The target is the ribosomal silencing factor RsfS from Desulfomicrobiaceae.

Target sequence: MENKMQEIVAWLDGKKGQDIVAMDVSGHTSLCDVVILVTALSARHAQAMAEDLGLYFRQHGWPVLGVEGMALGEWVLLDGGDVVVHVFVDEVRQRYNLEGMYAQAPRLWPRP

Starting minibinder: MAISLEEFIRPLRDAFERVKSGEIDFEIGRVLLYVFLLIRPEEELPDDVKEEIREWRELLRSR

Predicted starting complex, target first:
């Protein structure tokens, strides 16, 4: 999991994703282990990054169980099973504050 | 460890009222429902909440 999370974070950074955060949510749910948040520069950037992320997962043999939010591109969720990635425009990320929802979850990235 | 059902479900209910009013886009509603069910699987919820979720799914499918 640690190496997978770090690979995904590095990939998102290489796609110009901003403010990347990864959290260990395994204590909050049995349905996934890691949630990754990333801010896109625009809705179009979010759409492109999420589409490419789906291809990246498949190329690694990682599942893609679901995608939501692609049409607007303001908040795109990619469900990879054990890892879930959220791609937001900044205004939407701030409005819904998923980091606050998972405030009790250990932070995996950035490293403390 | 887990937040209470009420603390968890109330923001979702509020969001879906705003979806119905047009304040929040249906797509954002779908993302929120997905997030909720990733934290609390539907099969672990009380029957009245399950029925509410079913109704929300139907609403959100319509676009």
């Amino acid at each position: 999991m640690e190496n997978k999370m770090q690979e995904i974070v590095a990939w998102l950074d290489g796609k110009k994703g901003q403010d990347i955060v990864a959290m260990d949510v395994s204590g909050h749910t049995s349905l996934c282990d890691v949630v990754i948040l990333v801010t896109a520069l625009s809705a179009r950037h979010a759409q492109a990054m999420a589409e490419d992320l789906g291809l990246y997962f498949r190329q690694h043999g990682w599942p893609v169980l679901g995608v939501e939010g692609m049409a607007l591109g303001e908040w795109v969720l990619l469900d990879g099973g054990d890892v879930v990635v959220h791609v937001f425009v900044d205004e939407v990320r701030q409005r819904y504050n998923l980091e606050g929802m998972y405030a009790q979850a250990p932070r995996l990235w950035p490293r403390p | 460890m887990a937040i209470s059902l009420e603390e968890f479900i109330r923001p979702l209910r509020d969001a879906f009222e705003r979806v119905k009013s047009g304040e929040i886009d249906f797509e954002i509603g779908r993302v929120l429902l997905y997030v909720f069910l990733l934290i609390r699987p539907e099969e672990e919820l009380p029957d009245d909440v399950k029925e509410e979720i079913r109704e929300w799914r139907e609403l959100l499918r319509s676009r």

Every structure and binding verdict here is a computed prediction, not a measurement.

Problem: Rate E27D, in the binder's second helix: does it help predicted binding, hurt it, or neither?

Solution: It helps, and this variant becomes the working design. Like the glutamate, Asp27 rests against target Gly69, Ala71 and Leu72, hydrogen-bonding to the backbone of the latter two. Binder Ile28 gains contact with target Leu72, while binder Arg30 loses its salt bridge to target Glu68. The shorter side chain may seat the helix better against this target loop.

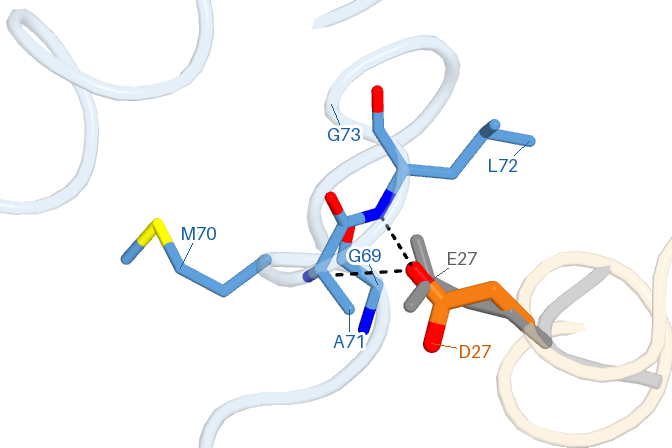
E27D beside target Gly69 to Gly73, with the old side chain gray, the new one orange and target residues blue. Each close-up shows one of several predicted models, with close polar atoms joined by dashes; the text goes by what most predictions agree on, which may be fewer bonds.

Problem: Does A2P, near the binder's N-terminus, make it less effective at binding in the model?

Solution: No, about equally effective, so the working design stands. Neither alanine nor proline makes lasting contact with the target here.

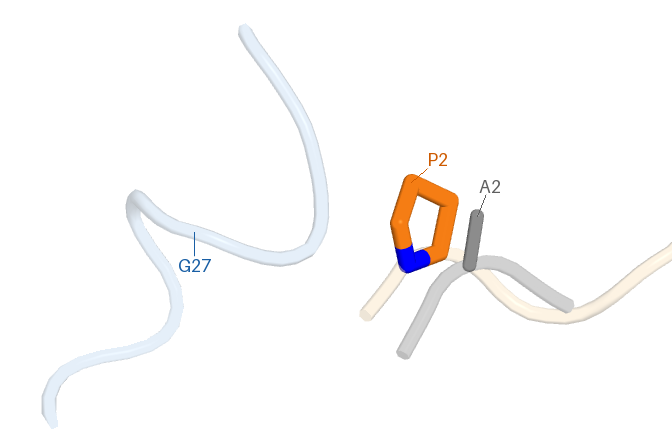
A2P near target Gly27.

Problem: Do D27E and the third-helix edit L60F leave predicted binding intact?

Solution: No, they impair it and are dropped. Binder Arg30 regains its bridge to target Glu68, but binder Ile39 loses target Met101. Position 60 stays off the interface, so suspicion falls on undoing the earlier gain at 27.

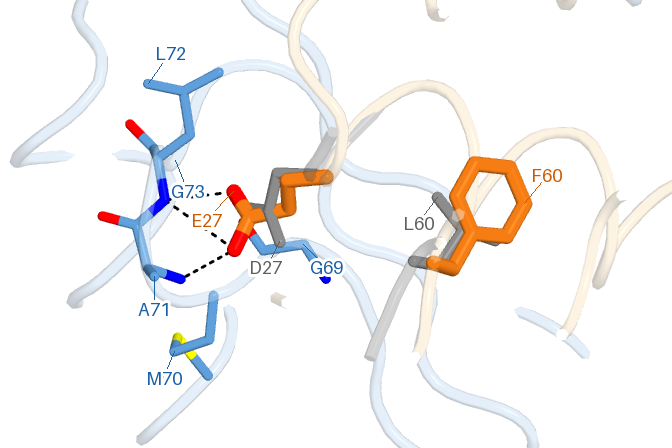
The D27E and L60F variant, with target Gly69 to Gly73.

Problem: What do I3M, in the opening loop, and L37F, in the second helix, do to the modelled strength of the complex?

Solution: They weaken it, and neither stays. Binder position 3 holds no lasting contact either way, and position 37 only grazes target Leu31. The contacts do not explain the loss.

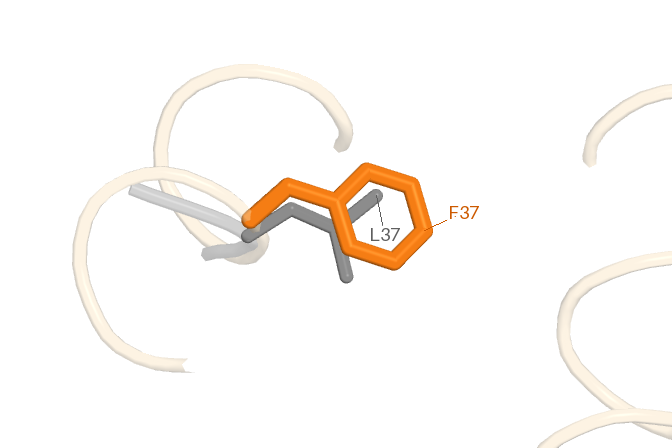
L37F, with no target residue near enough to draw.

Problem: What's the predicted binding verdict on A2P with Y34R, in the second helix, and P41A, in the following loop?

Solution: Favorable: stronger binding, and all three enter the working design. Binder Tyr34 hydrogen-bonds to target Asp79, whereas Arg34 forms salt bridges with both Glu68 and Asp79 while still lying against Leu77. Binder Ala41 keeps contact with target Leu31, and binder Ile39 gains a backbone hydrogen bond to target Thr29. A positive charge plausibly suits the acidic patch, but no edit can claim the credit alone.

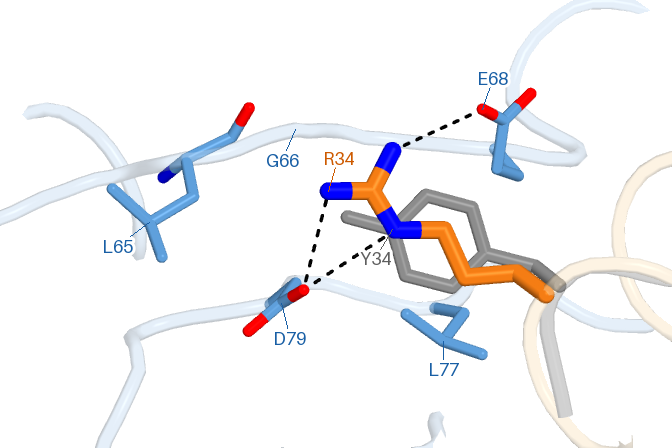
Y34R among target Glu68, Leu77 and Asp79.

Problem: Rate D27E with R34Y: helpful, harmful, or neutral for predicted binding?

Solution: Very harmful, so both are discarded. Binder position 34 trades its salt bridges for a hydrogen bond to target Asp79. Binder Glu27 keeps the loop contacts, and Arg30 again bridges to target Glu68. Glutamate at 27 has already fared worse alone; the tyrosine's share is uncertain.

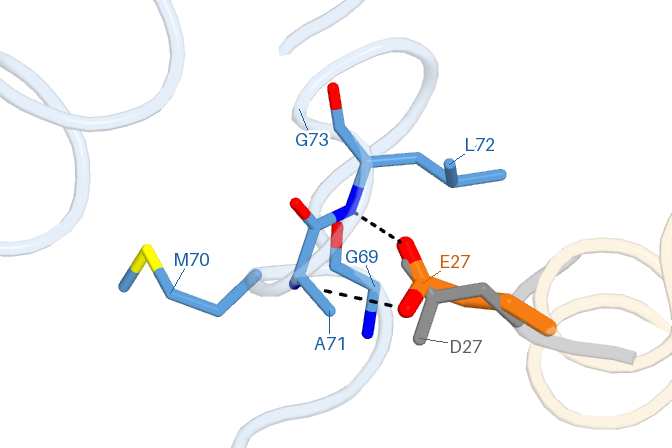
D27E beside target Gly69, Ala71 and Leu72.

Problem: Do D25N, just before the second helix, and R30L, within it, render the binder less effective in the model?

Solution: Yes, far less effective, and they are dropped. Binder position 25 still leans on target Leu72, and position 30 still only brushes target Glu68. Both edits remove a charge, which might matter, but the contacts offer no explanation.

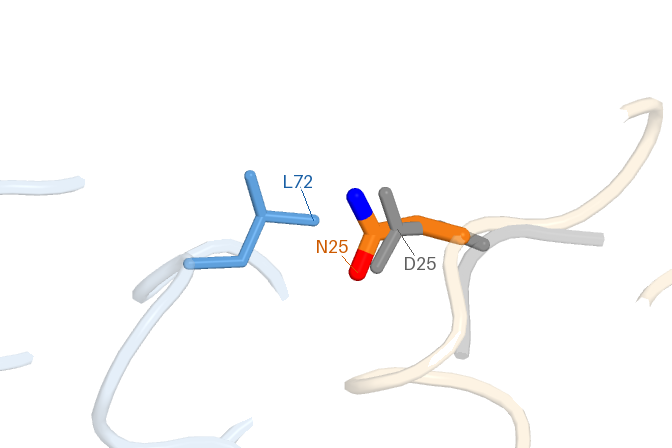
D25N next to target Leu72.

Problem: Does V31S, midway along the second helix, leave predicted binding intact?

Solution: No, it impairs binding severely, so valine stays. Binder Val31 nestles among target Glu68, Trp75 and Leu77. Serine keeps only Trp75, adding a hydrogen bond to its backbone. That bond apparently cannot repay the lost nonpolar packing.

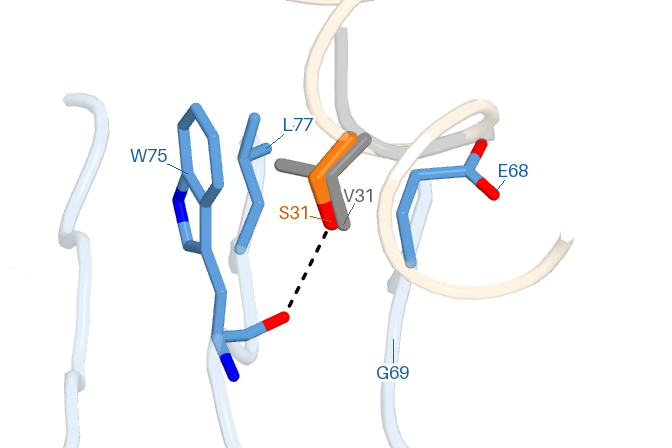
V31S among target Glu68, Trp75 and Leu77.

Problem: What do D27V and R34K do to the computed strength of the complex?

Solution: They weaken it and are set aside. Binder Val27, with no polar side-chain atoms, loses the hydrogen bonds to target Ala71 and Leu72. Binder Lys34 bridges to target Asp79 but not Glu68. Either loss could be responsible.

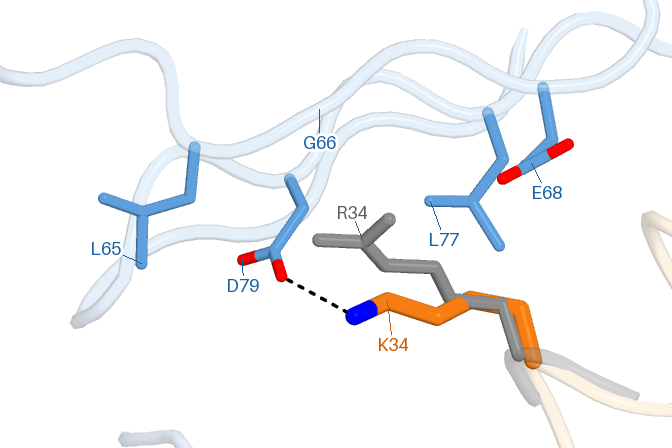
R34K facing target Glu68, Leu77 and Asp79.

Problem: What's the predicted verdict on R34Y paired with P11G, in the first helix?

Solution: Indifferent: no real change, and the working design keeps Pro11 and Arg34. Position 11 lies off the interface. Binder Tyr34 gives up the salt bridges but hydrogen-bonds to target Asp79 and adds contact with Gly66. Unless P11G is compensating, arginine is not essential here.

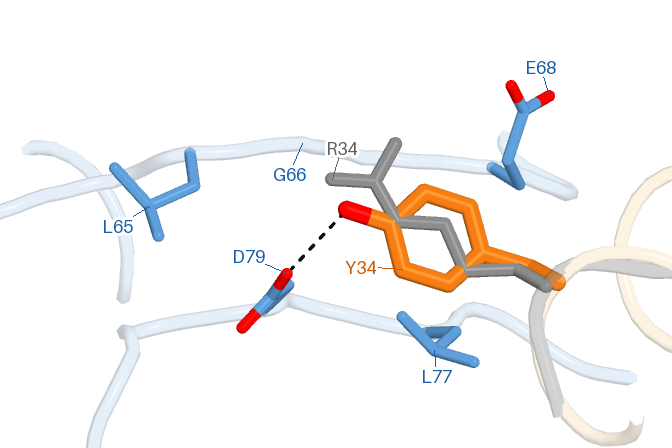
R34Y near target Gly66, Glu68, Leu77 and Asp79.

Problem: Rate D27G with L37F: is modelled binding helped, hurt, or unmoved?

Solution: Badly hurt, and neither is kept. Without a side chain, binder Gly27 lets go of target Gly69, Ala71 and Leu72, while binder Phe37 merely skims target Leu31. Losing the loop contacts is a likely cause, although L37F also appears in an earlier weakened variant.

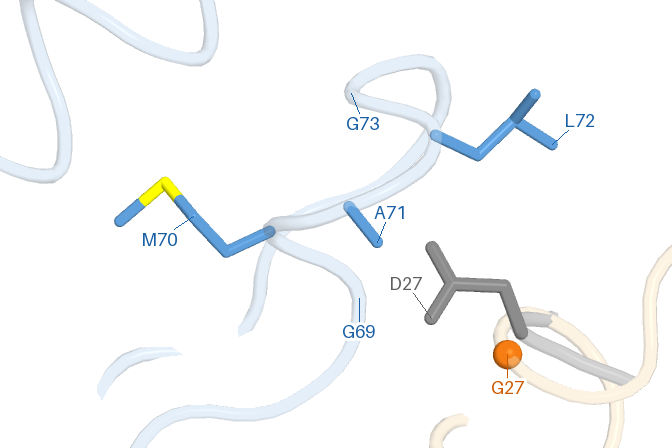
D27G beside target Gly69 to Gly73.

Problem: Is I39Y, at the end of the second helix, expected to make the binder less effective?

Solution: No, about equally effective, so Ile39 remains. Tyrosine preserves the backbone hydrogen bond to target Thr29 and reaches His28 and Tyr102, while binder Phe8 and Val35 pick up target Met101. Extra contact need not improve a design.

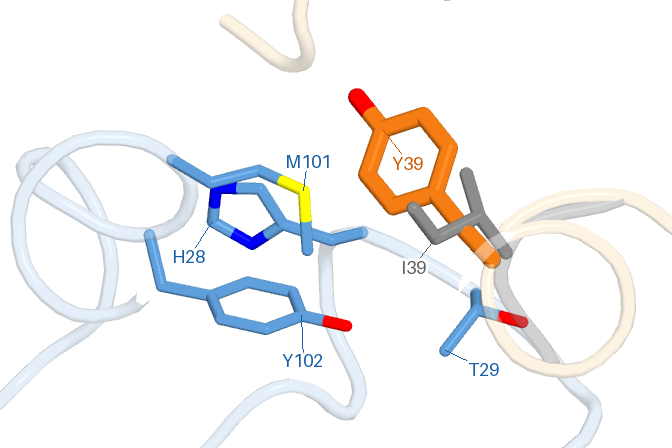
I39Y among target His28, Thr29, Met101 and Tyr102.

Problem: Do R40Y, in the loop after the second helix, and R61A, in the third helix, leave predicted binding intact?

Solution: Yes, and they improve it, joining the working design. Binder Tyr40 only grazes target Leu31, as arginine does, and position 61 has no lasting contact. Elsewhere, binder Ile3 and Phe8 now meet target Met101, and binder Leu38 meets target Leu77. The benefit may be indirect, and cannot be assigned to either edit.

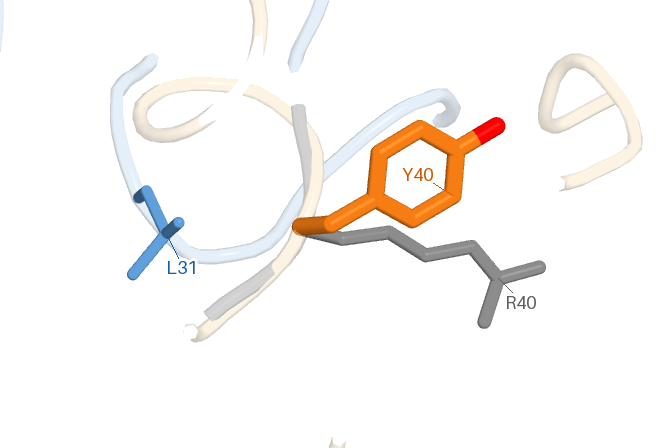
R40Y near target Leu31.

Problem: What does L38F, late in the second helix, do to the predicted strength of the complex?

Solution: It weakens it greatly, so leucine stays. Phenylalanine retains target Thr29, Leu77 and Val84 and extends to Asp79. However, binder Arg34 loses its packing against that aspartate, and binder Ile39 loses its hydrogen bond to target Thr29. The ring seems to crowd its neighbors.

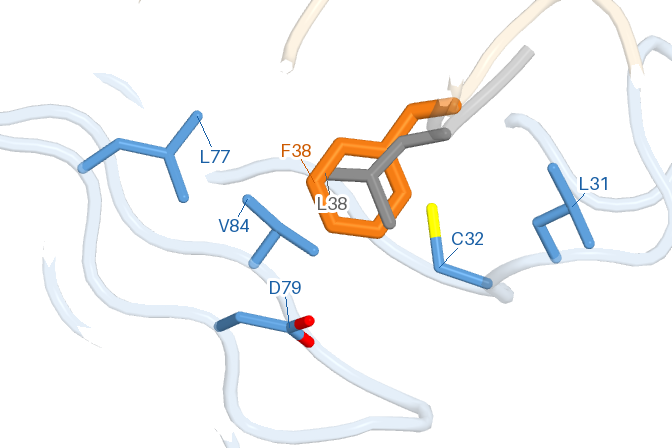
L38F among target Leu77, Asp79 and Val84.

Problem: What's the computed binding verdict on the N-terminal edit M1R with I39L?

Solution: Indifferent, and the working design is unchanged. Binder Arg1 loses the backbone hydrogen bond that Met1 makes to target His28. Binder Leu39 keeps target Thr29 and Met101 and adds Tyr102. These effects may be small, or may cancel.

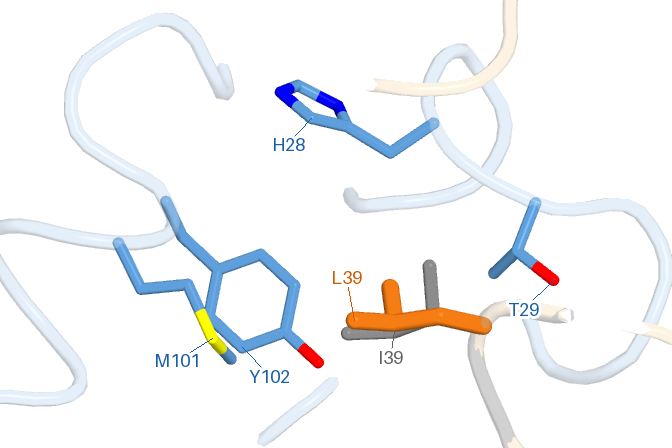
I39L near target Thr29, Met101 and Tyr102.

Problem: Rate M1R, I39T and Y40F together: helpful, harmful, or neutral in the model?

Solution: Neutral, and none is adopted. Binder Arg1 only brushes target His28 and Gln104, and binder Phe40 remains at the fringe of target Leu31. Binder Thr39 loses target Met101 but keeps the backbone bond to Thr29, suggesting that this side chain has considerable freedom.

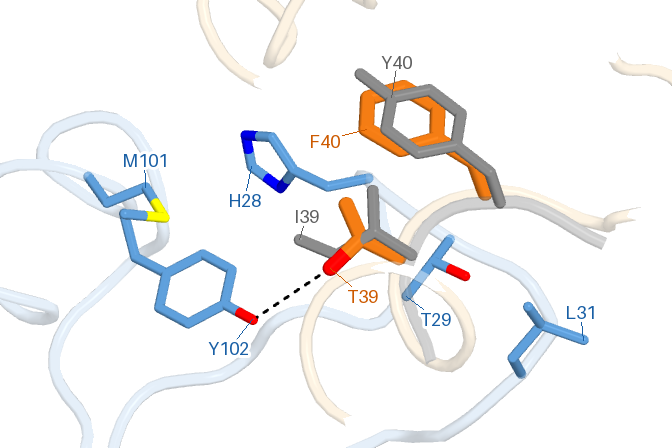
I39T and Y40F with target Thr29, Leu31 and Met101.

Problem: Do I3V and the second-helix edit F36Y leave modelled binding intact?

Solution: No, they impair it and are dropped. The shorter Val3 no longer reaches target Met101; binder Phe8 loses it too, and binder Leu38 loses target Leu77. Thinner hydrophobic packing could explain this, though position 36, off the interface, might act through the binder's fold.

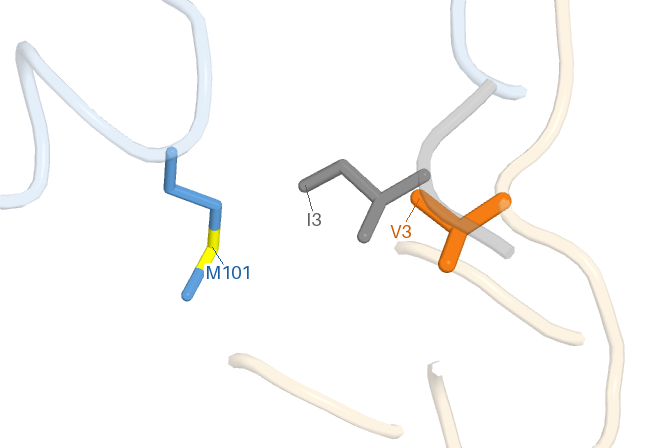
I3V near target Met101.

Problem: What do M1R and the first-helix edits L12I and R18K do to the expected strength of the complex?

Solution: Nothing notable, so none is carried forward. Binder positions 12 and 18 do not engage the target, and the backbone bond from binder Met1 to target His28 again disappears at no evident cost.

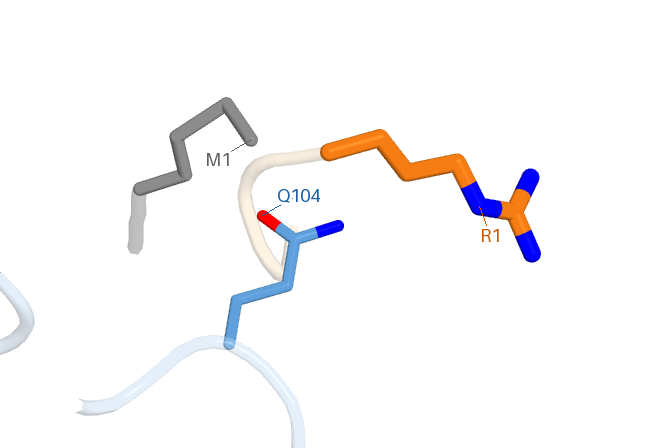
M1R near target Gln104, with the old binder laid onto the new pose.

The best design overall carries A2P, E27D, Y34R, R40Y, P41A and R61A. It is predicted to bind far better than the starting minibinder, and its interface is modelled with confidence.

Final sequence: MPISLEEFIRPLRDAFERVKSGEIDFDIGRVLLRVFLLIYAEEELPDDVKEEIREWRELLASR

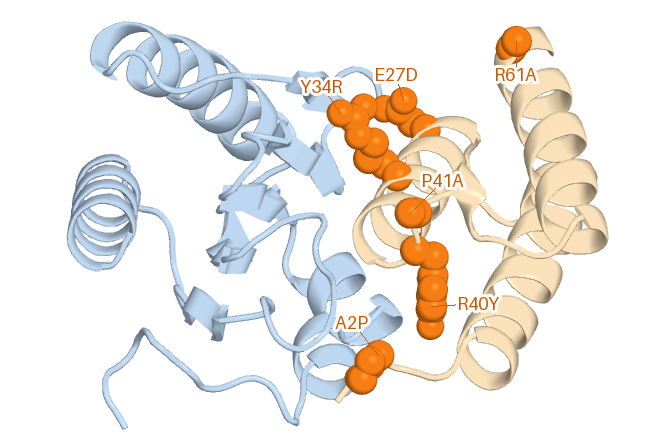
The final complex, with the target pale blue, the binder pale orange and side chains that differ from the start as orange spheres.

What, then, does this target want? The predictions favor an interface carried by the binder's second helix. At position 27 they prefer aspartate, hydrogen-bonded to the backbone of target Ala71 and Leu72; variants with glutamate, valine or glycine all fare worse. Binder Ile28, Val31, Leu32, Val35 and Leu38 lay a nonpolar face over target Trp75, Leu77, Val84 and Tyr96. Within that face, single edits argue for keeping valine at 31 and leucine at 38, and for avoiding serine at the first and a bulky ring at the second.

At binder position 34, arginine complements target Glu68 and Asp79, though tyrosine can serve. Binder position 39 accepts varied side chains, all retaining the backbone bond to target Thr29. On the weaker evidence of paired edits, the predictions also favor leaving binder Ile3, Asp25, Arg30, Phe36 and Leu37 alone. They do not reward an added hydrogen bond or a larger side chain that comes at the expense of existing packing.